Designing an antibody Fv against a bacterial GIY-YIG domain-containing protein

The target is a bacterial GIY-YIG domain-containing protein, possibly a single domain of it.

Target sequence: MHFAYMVRCSDNSLYSGYTKGNGPEKRIEMHNRGIGSKYTRARLPVKLVYFEKFQSKSEAMKREYAFKKLNKKQKEKLVKEFGME

Starting Fv, with each chain numbered sequentially: VH: DVQLQESGPSLVKPSQTLSLTCSVTGDVDGIWQDSWIRKFPGNRLEYMGYVWIIGGLYYNPSLKSRISITRDTSKNQYYLDLNSVTTEDTATYYCANSFSEYWGQGTLVTVSA VL: DIVLTQSPATLSVTPGNSVSLSCRASQSDFPLIHWYQQKSHESPRLLIKAAKRLESGIPSRFSGSGSGTDFTLSINSVETEDFGMYFCQQYQSSPPTFGGGTKLEIK

All structures here are computed, and every change in binding is a prediction rather than a measurement.

1. The first round pairs light Phe30Leu with light Lys49Tyr. Phe30 lies against target Phe3, Asn22, Gly23, Glu25 and Phe51, while Lys49 hydrogen-bonds to the backbone of target Lys80. The variant is thought to leave the binder far less able to bind, so the starting design remains the reference, the best design so far. No reliable complex emerges. Leucine may be too small for the ring's broad patch, but either substitution could be responsible.

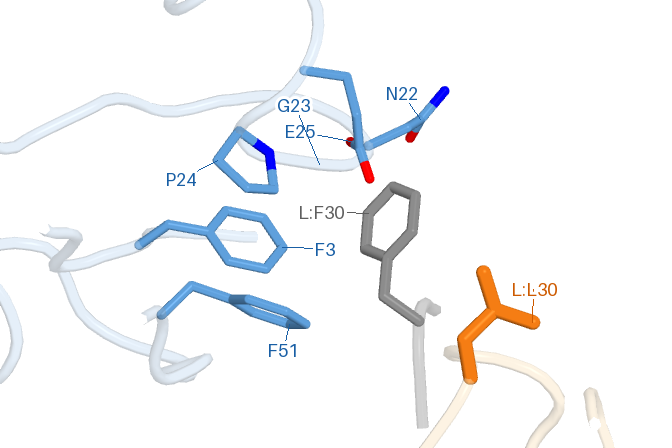
Light Phe30Leu near target Phe3, Glu25 and Phe51, with the old side chain gray, the new one orange and target residues blue. Throughout, dashed lines are the polar contacts of just the one model drawn; the description keeps to bonds found in a majority of the models.

2. Heavy Phe99Arg comes with heavy Glu101Ser. Phe99 nestles among target Tyr50, Leu78, Glu81 and Phe82, and Glu101 presses against the like-charged Glu81. With these substitutions the predicted interaction is essentially undisturbed, and the reference stays. Arg99 hydrogen-bonds to target Tyr50 but approaches the positive Arg63, and Ser101 has no lasting contact. Relief of acid-acid repulsion may offset the lost aromatic packing.

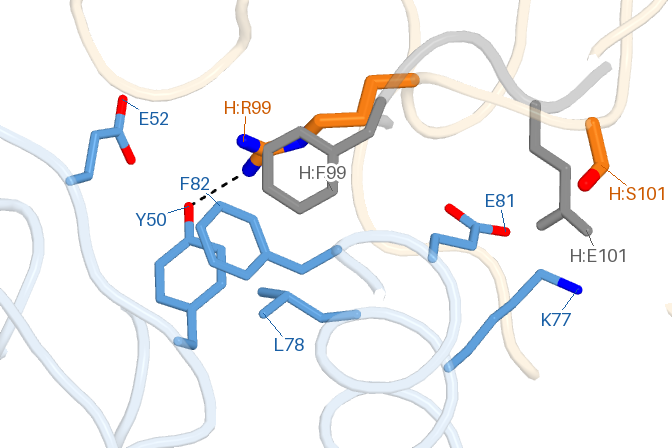
Heavy Phe99Arg and Glu101Ser with target Tyr50, Leu78, Glu81 and Phe82.

3. Light Lys49Trp is combined with light Gln92Ile. Lys49 bonds to the target Lys80 backbone; Gln92 rests on target Phe51 and makes a main-chain hydrogen bond with target Lys53. Bearing these substitutions, the binder is predicted to bind far less strongly, and both are dropped. The model cannot place it with confidence. As in round 1, an aromatic replaces Lys49, which suggests that a ring fits poorly there, though neither round isolates it.

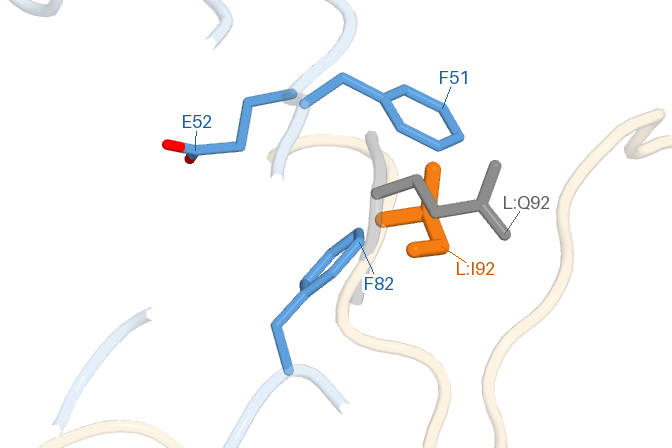
Light Gln92Ile beside target Phe51, Glu52 and Phe82.

4. Next come heavy Gln33Arg and Ile54Val. Gln33 hydrogen-bonds to target Arg63, and Ile54 leans on target Lys69. After these changes, the binder is expected to hold the target more tightly than the reference does, and the variant takes its place. Val54 reaches target Leu70 as well as Lys69, and heavy Trp32 gains a hydrogen bond to target Glu81. The smaller valine may let the loop settle closer. Arg33 trades its hydrogen bond for a like charge near Arg63, so its contacts do not explain the gain.

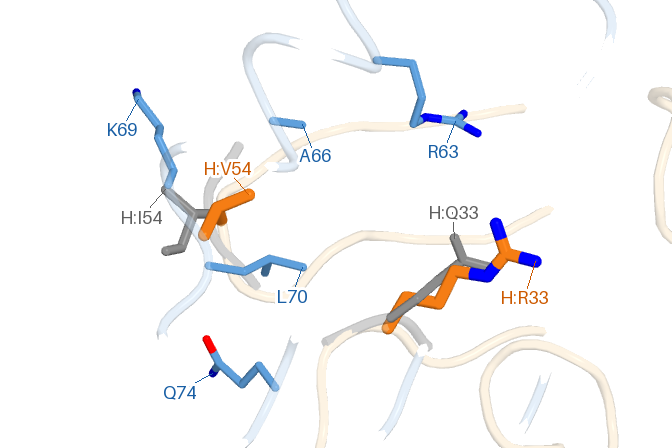
Heavy Ile54Val and Gln33Arg with target Arg63, Lys69 and Leu70.

5. This round makes heavy Ile31Leu and Trp52Asp. Ile31 has a backbone hydrogen bond to target Gln74, and Trp52 covers target Arg63, Ala66, Phe67 and Leu70. The sequence containing them is predicted to bind more loosely and is set aside. Leu31 only grazes target Lys77 and Glu81. Asp52 forms a salt bridge with target Arg63, as heavy Arg33 does with target Glu52, but these probably cannot repay the loss of an indole over a largely nonpolar surface.

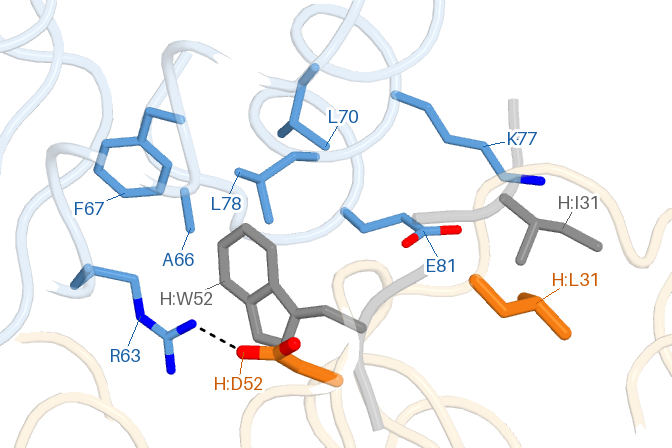
Heavy Trp52Asp and Ile31Leu with target Arg63, Phe67, Leu70 and Lys77.

6. Heavy Asp27Tyr and Asp29Trp alter CDR-H1, where Asp27 forms a salt bridge with target Lys73 and Asp29 lies against the same lysine. For the complex, the pair is predicted to be a strongly affinity-reducing change, and the reference stands. There is no trustworthy pose to inspect. Plausibly this lysine-rich stretch of the target prefers small acids to bulky neutral rings.

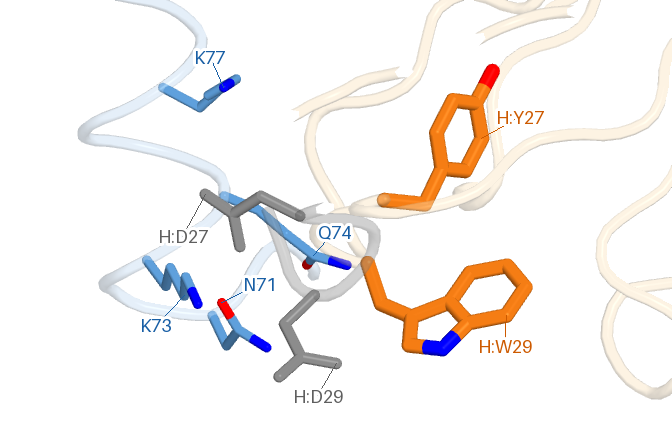
Heavy Asp27Tyr and Asp29Trp, overlaid on the earlier design's pose, near target Lys73, Gln74 and Lys77.

7. Heavy Trp32Pro is tried with heavy Ile53Val. Trp32 contacts target Leu70, Gln74 and Leu78 and hydrogen-bonds to Glu81; Ile53 just brushes Leu70 and Gln74. This variant is thought to leave the binder better able to bind, and becomes the reference. Pro32 keeps the packing and adds target Lys77, while Val53 stays peripheral. Heavy Ile31 loses its bond to target Gln74, but heavy Trp52 reaches target Leu78, heavy Phe99 gains a backbone bond to target Glu81, and heavy Glu101 pairs with target Lys80. A compact, rigid proline may let neighbouring loops close in, although the valine could contribute.

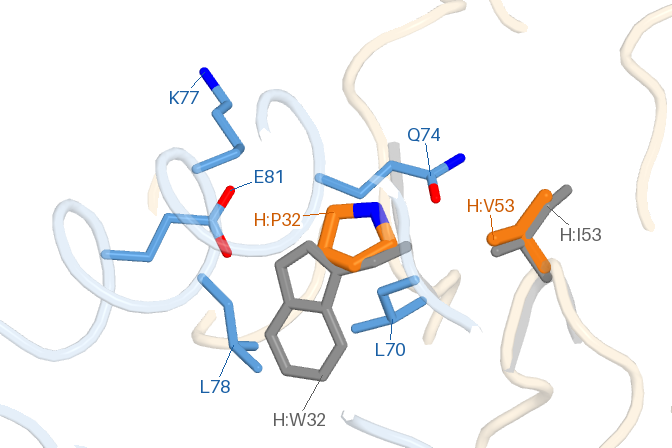
Heavy Trp32Pro and Ile53Val against target Leu70, Gln74, Lys77 and Leu78.

8. Heavy Gly30Arg accompanies heavy Tyr50Lys. Gly30 skims target Lys73, Gln74 and Lys77, and heavy Tyr50 hydrogen-bonds to target Arg63. Due to these substitutions, the modelled interaction is severely undermined, so neither is kept. No dependable pose results. Each puts a positive charge where the target is already positive, making repulsion a likely cause.

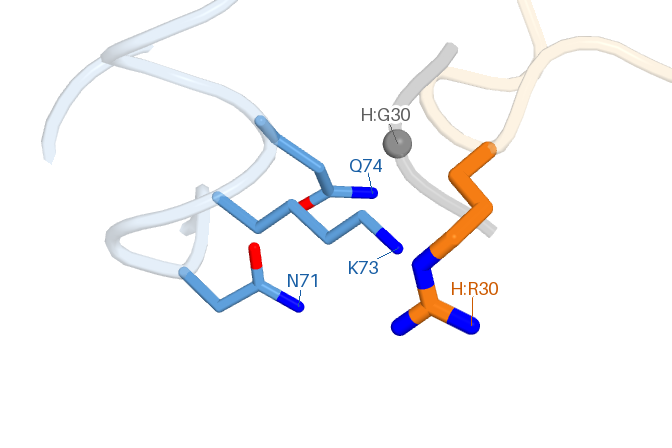
Heavy Gly30Arg near target Asn71, Lys73 and Gln74.

9. In CDR-H3, heavy Phe99Tyr joins heavy Tyr102Lys. Phe99 sits among target Tyr50, Leu78, Glu81 and Phe82, while Tyr102 lightly touches target Lys77. Bearing this pair, the binder is expected to bind less strongly, leaving the reference unchanged. Tyr99 hydrogen-bonds to target Glu52 and stays on Glu81, but leaves the hydrophobic residues; Lys102 finds no steady partner. The hydroxyl may draw the ring out of its pocket. Since arginine at 99 cost nothing overall in round 2, the partner substitutions may matter too.

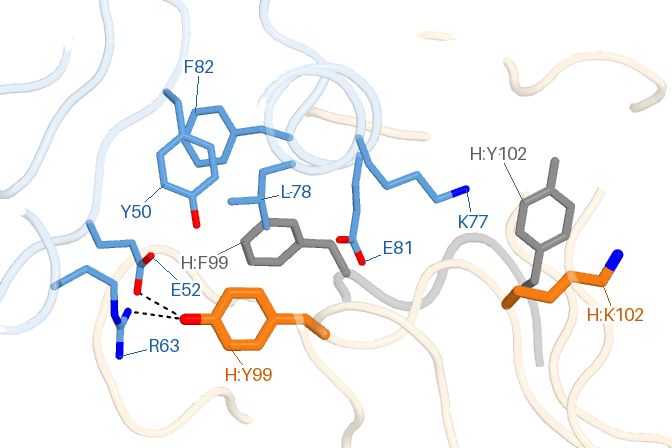
Heavy Phe99Tyr and Tyr102Lys with target Tyr50, Glu52, Lys77, Leu78 and Phe82.

10. Light Ala50Val and Tyr91Trp enlarge two neighbours of the target's C-terminal end. Ala50 touches target Gly83, and Tyr91 lies on target Phe82 and hydrogen-bonds to its backbone. After these changes, the binder is predicted to hold on far more loosely than the reference, and they are discarded. Both new residues keep their packing partners, but that hydrogen bond disappears and heavy Phe99 loses target Phe82. The added bulk probably crowds a close-fitting region.

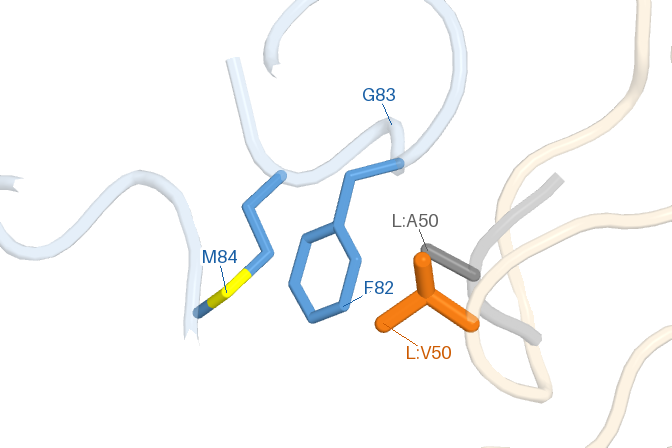
Light Ala50Val beside target Phe82, Gly83 and Met84.

11. Heavy Trp52Glu is paired with heavy Glu101Lys. Trp52 now spans target Arg63, Phe67, Leu70 and Leu78; Glu101 forms salt bridges with target Lys77 and Lys80 while abutting Glu81. The sequence containing both is computed to bind far more loosely and is not kept. Heavy Glu52 pairs with target Arg63 and Lys101 with target Glu81, yet heavy Asn97 and Phe99 lose their bonds to Glu81. As in round 5, a salt bridge seems a poor exchange for the tryptophan's buried surface.

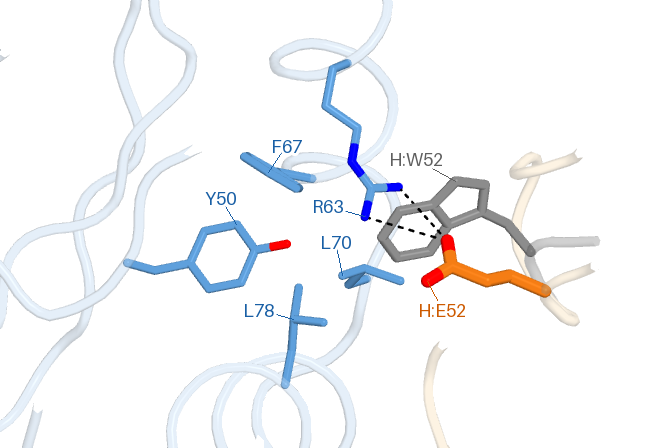
Heavy Trp52Glu with target Arg63, Phe67, Leu70 and Leu78.

12. Heavy Pro32Ile comes with light Lys49Arg. Pro32 fits against target Leu70, Gln74, Lys77 and Leu78, and Lys49 touches target Gly83 and bonds to the Lys80 backbone. For the complex, this is predicted to be an affinity-reducing change, so the reference holds. Ile32 meets the same residues as proline, and Arg49 moves its bond to the target Glu81 backbone. The links from heavy Phe99's backbone to target Glu81 and from heavy Glu101 to target Lys80 lapse, perhaps reflecting a small shift in seating.

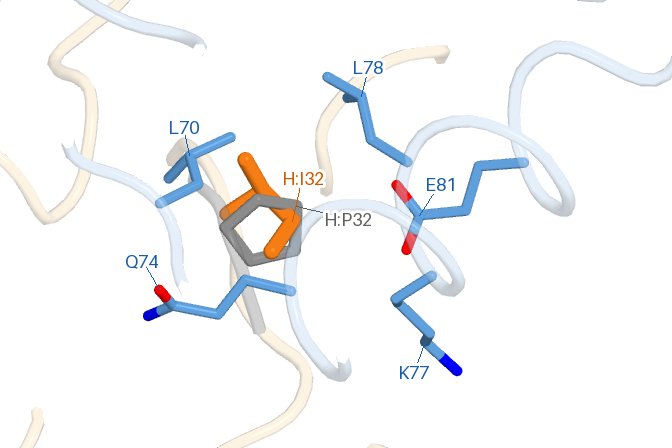
Heavy Pro32Ile against target Leu70, Gln74, Lys77 and Leu78.

13. Heavy Pro32Leu is combined with light Ser93Thr. Pro32 has the contacts just described, and Ser93 only grazes target Lys53. The variant is thought to leave the binder less able to bind, and is dropped. Thr93 is equally marginal, while Leu32 and heavy Trp52 both lose target Leu70, and heavy Asp27 loses its salt bridge to target Lys73. With rounds 7 and 12, this suggests that proline's shape matters more here than hydrophobic bulk.

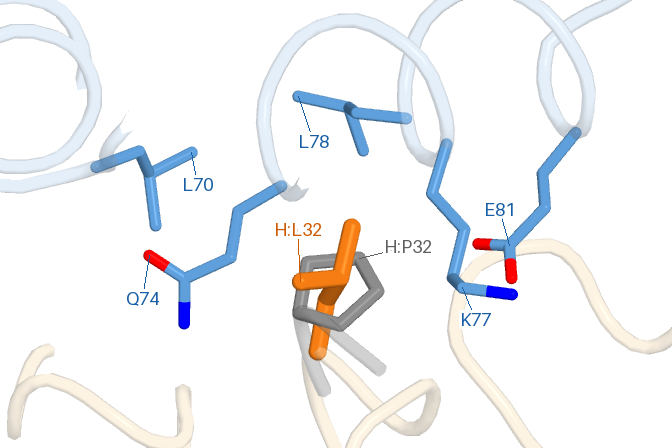
Heavy Pro32Leu with target Leu70, Gln74, Lys77 and Leu78.

14. Heavy Ser98Leu goes with light Tyr91His. Ser98 hydrogen-bonds to target Glu81, and Tyr91 to the backbone of target Phe82. Due to these substitutions, the predicted interaction is undermined, and neither carries forward. Leu98 touches target Leu78 and His91 still lies on Phe82, but both hydrogen bonds are gone. Packing alone apparently does not replace these polar anchors.

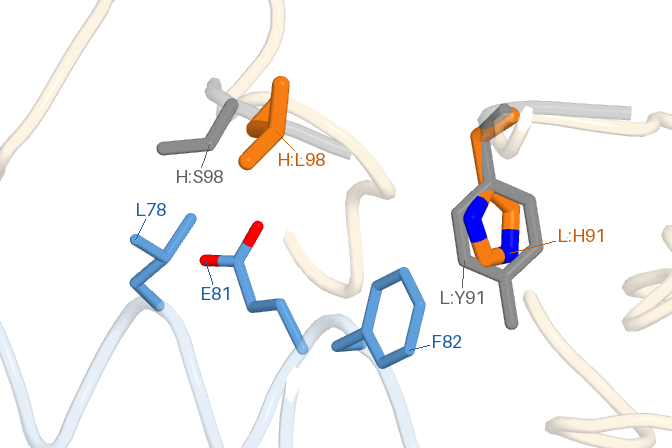
Heavy Ser98Leu and light Tyr91His with target Leu78, Glu81 and Phe82.

15. Heavy Gly56Tyr is made with heavy Glu101Asn. Gly56 has no stable target contact, while Glu101 sits close to target Lys77, Lys80 and the like-charged Glu81. Bearing these substitutions, the binder is predicted to bind more strongly and becomes the reference. Tyr56 extends the interface to target Lys62 and Ala66. Asn101 gives up the salt bridges but hydrogen-bonds to the Glu81 backbone, and heavy Asp27 and Asp29 now pair with target Lys77 and Lys73, respectively. Added surface and reduced repulsion could both help.

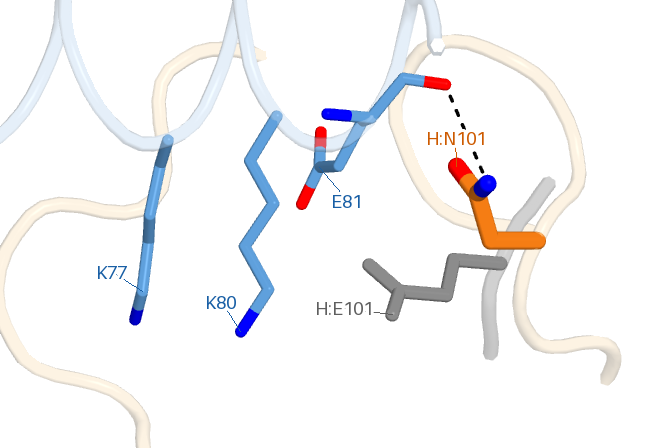
Heavy Glu101Asn beside target Lys77, Lys80 and Glu81.

16. Heavy Gly30Ser is paired with heavy Ser98Gly. Gly30 passes lightly over target Lys73, Gln74 and Lys77, and Ser98 rests on target Glu81 and hydrogen-bonds to it. After these changes, the binder is expected to hold on more loosely than the reference, which is retained. Ser30 touches Lys73, heavy Asp27 shifts from Lys77 back to Lys73, and Gly98 scarcely reaches Glu81. As in round 14, losing the hydroxyl at 98 is a plausible cost.

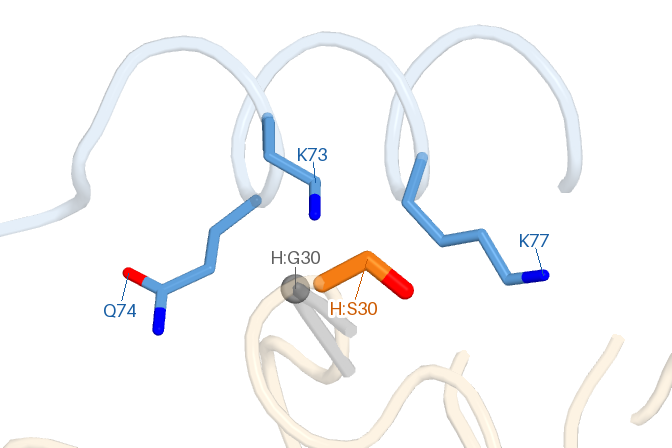
Heavy Gly30Ser near target Lys73, Gln74 and Lys77.

17. Light Arg53Lys comes with light Ser93Gln. Arg53 bonds to the backbones of target Gly83 and Glu85 and lies against Met84; Ser93 brushes target Lys53. The sequence containing them is predicted to bind about as tightly, and the reference stays. Light Lys53 keeps only the Glu85 bond, while Gln93 settles against target Lys53. Small losses and gains at the rim may cancel.

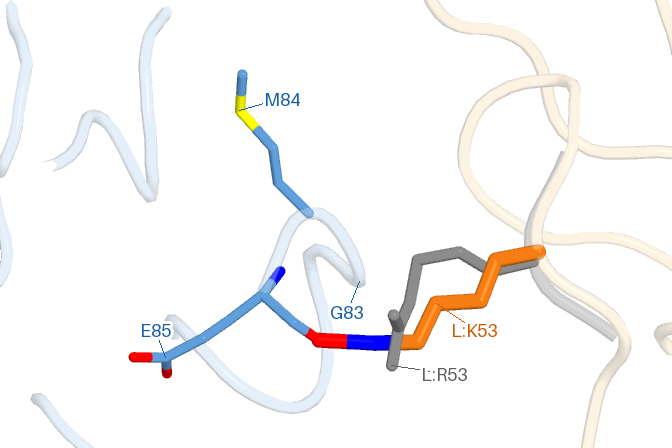
Light Arg53Lys with target Gly83, Met84 and Glu85.

The best design is the round 15 variant, predicted to bind far better than the start in a confidently modelled complex. It carries heavy Trp32Pro, Gln33Arg, Ile53Val, Ile54Val, Gly56Tyr and Glu101Asn, with the light chain unchanged.

Final sequence: VH: DVQLQESGPSLVKPSQTLSLTCSVTGDVDGIPRDSWIRKFPGNRLEYMGYVWVVGYLYYNPSLKSRISITRDTSKNQYYLDLNSVTTEDTATYYCANSFSNYWGQGTLVTVSA VL: DIVLTQSPATLSVTPGNSVSLSCRASQSDFPLIHWYQQKSHESPRLLIKAAKRLESGIPSRFSGSGSGTDFTLSINSVETEDFGMYFCQQYQSSPPTFGGGTKLEIK

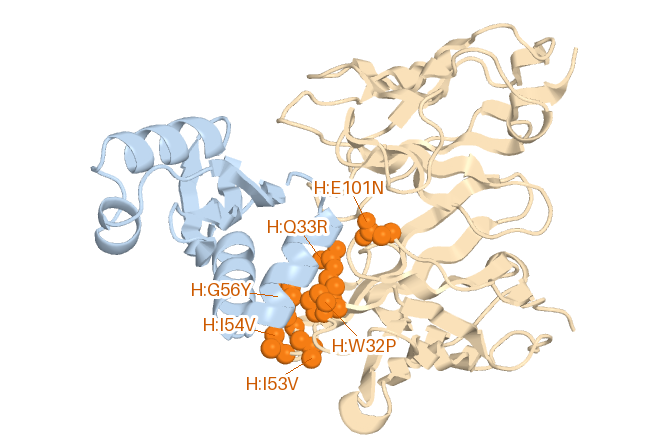
The final complex, with the target pale blue, the binder pale orange and side chains that differ from the start shown as orange spheres.

Although every substitution was tested with a partner, the predictions favor a consistent arrangement. The target's helical surface around Phe67, Leu70 and Leu78 wants close nonpolar cover: tryptophan at heavy 52, proline at heavy 32 and valine at heavy 54, with tyrosine at heavy 56 reaching target Lys62 and Ala66. Phenylalanine at heavy 99 suits the pocket by target Tyr50 and Phe82, though it may be replaceable. Target Glu81 is best met by neutral hydrogen-bonding groups, here heavy Asn97, Ser98 and Asn101, and target Lys73 and Lys77 by the acids at heavy 27 and 29. On the light chain, the predictions favor keeping Phe30 and Gln92 against target Phe51, Tyr91 bonded to the target Phe82 backbone, and a basic residue at 53 along the target's tail.

They disfavor acids in place of heavy Trp52, positive charges at heavy 30 and 50, aromatics at heavy 27 and 29 or light 49, and extra bulk at light 50 and 91. On this target, a new salt bridge is not predicted to make up for lost hydrophobic fit.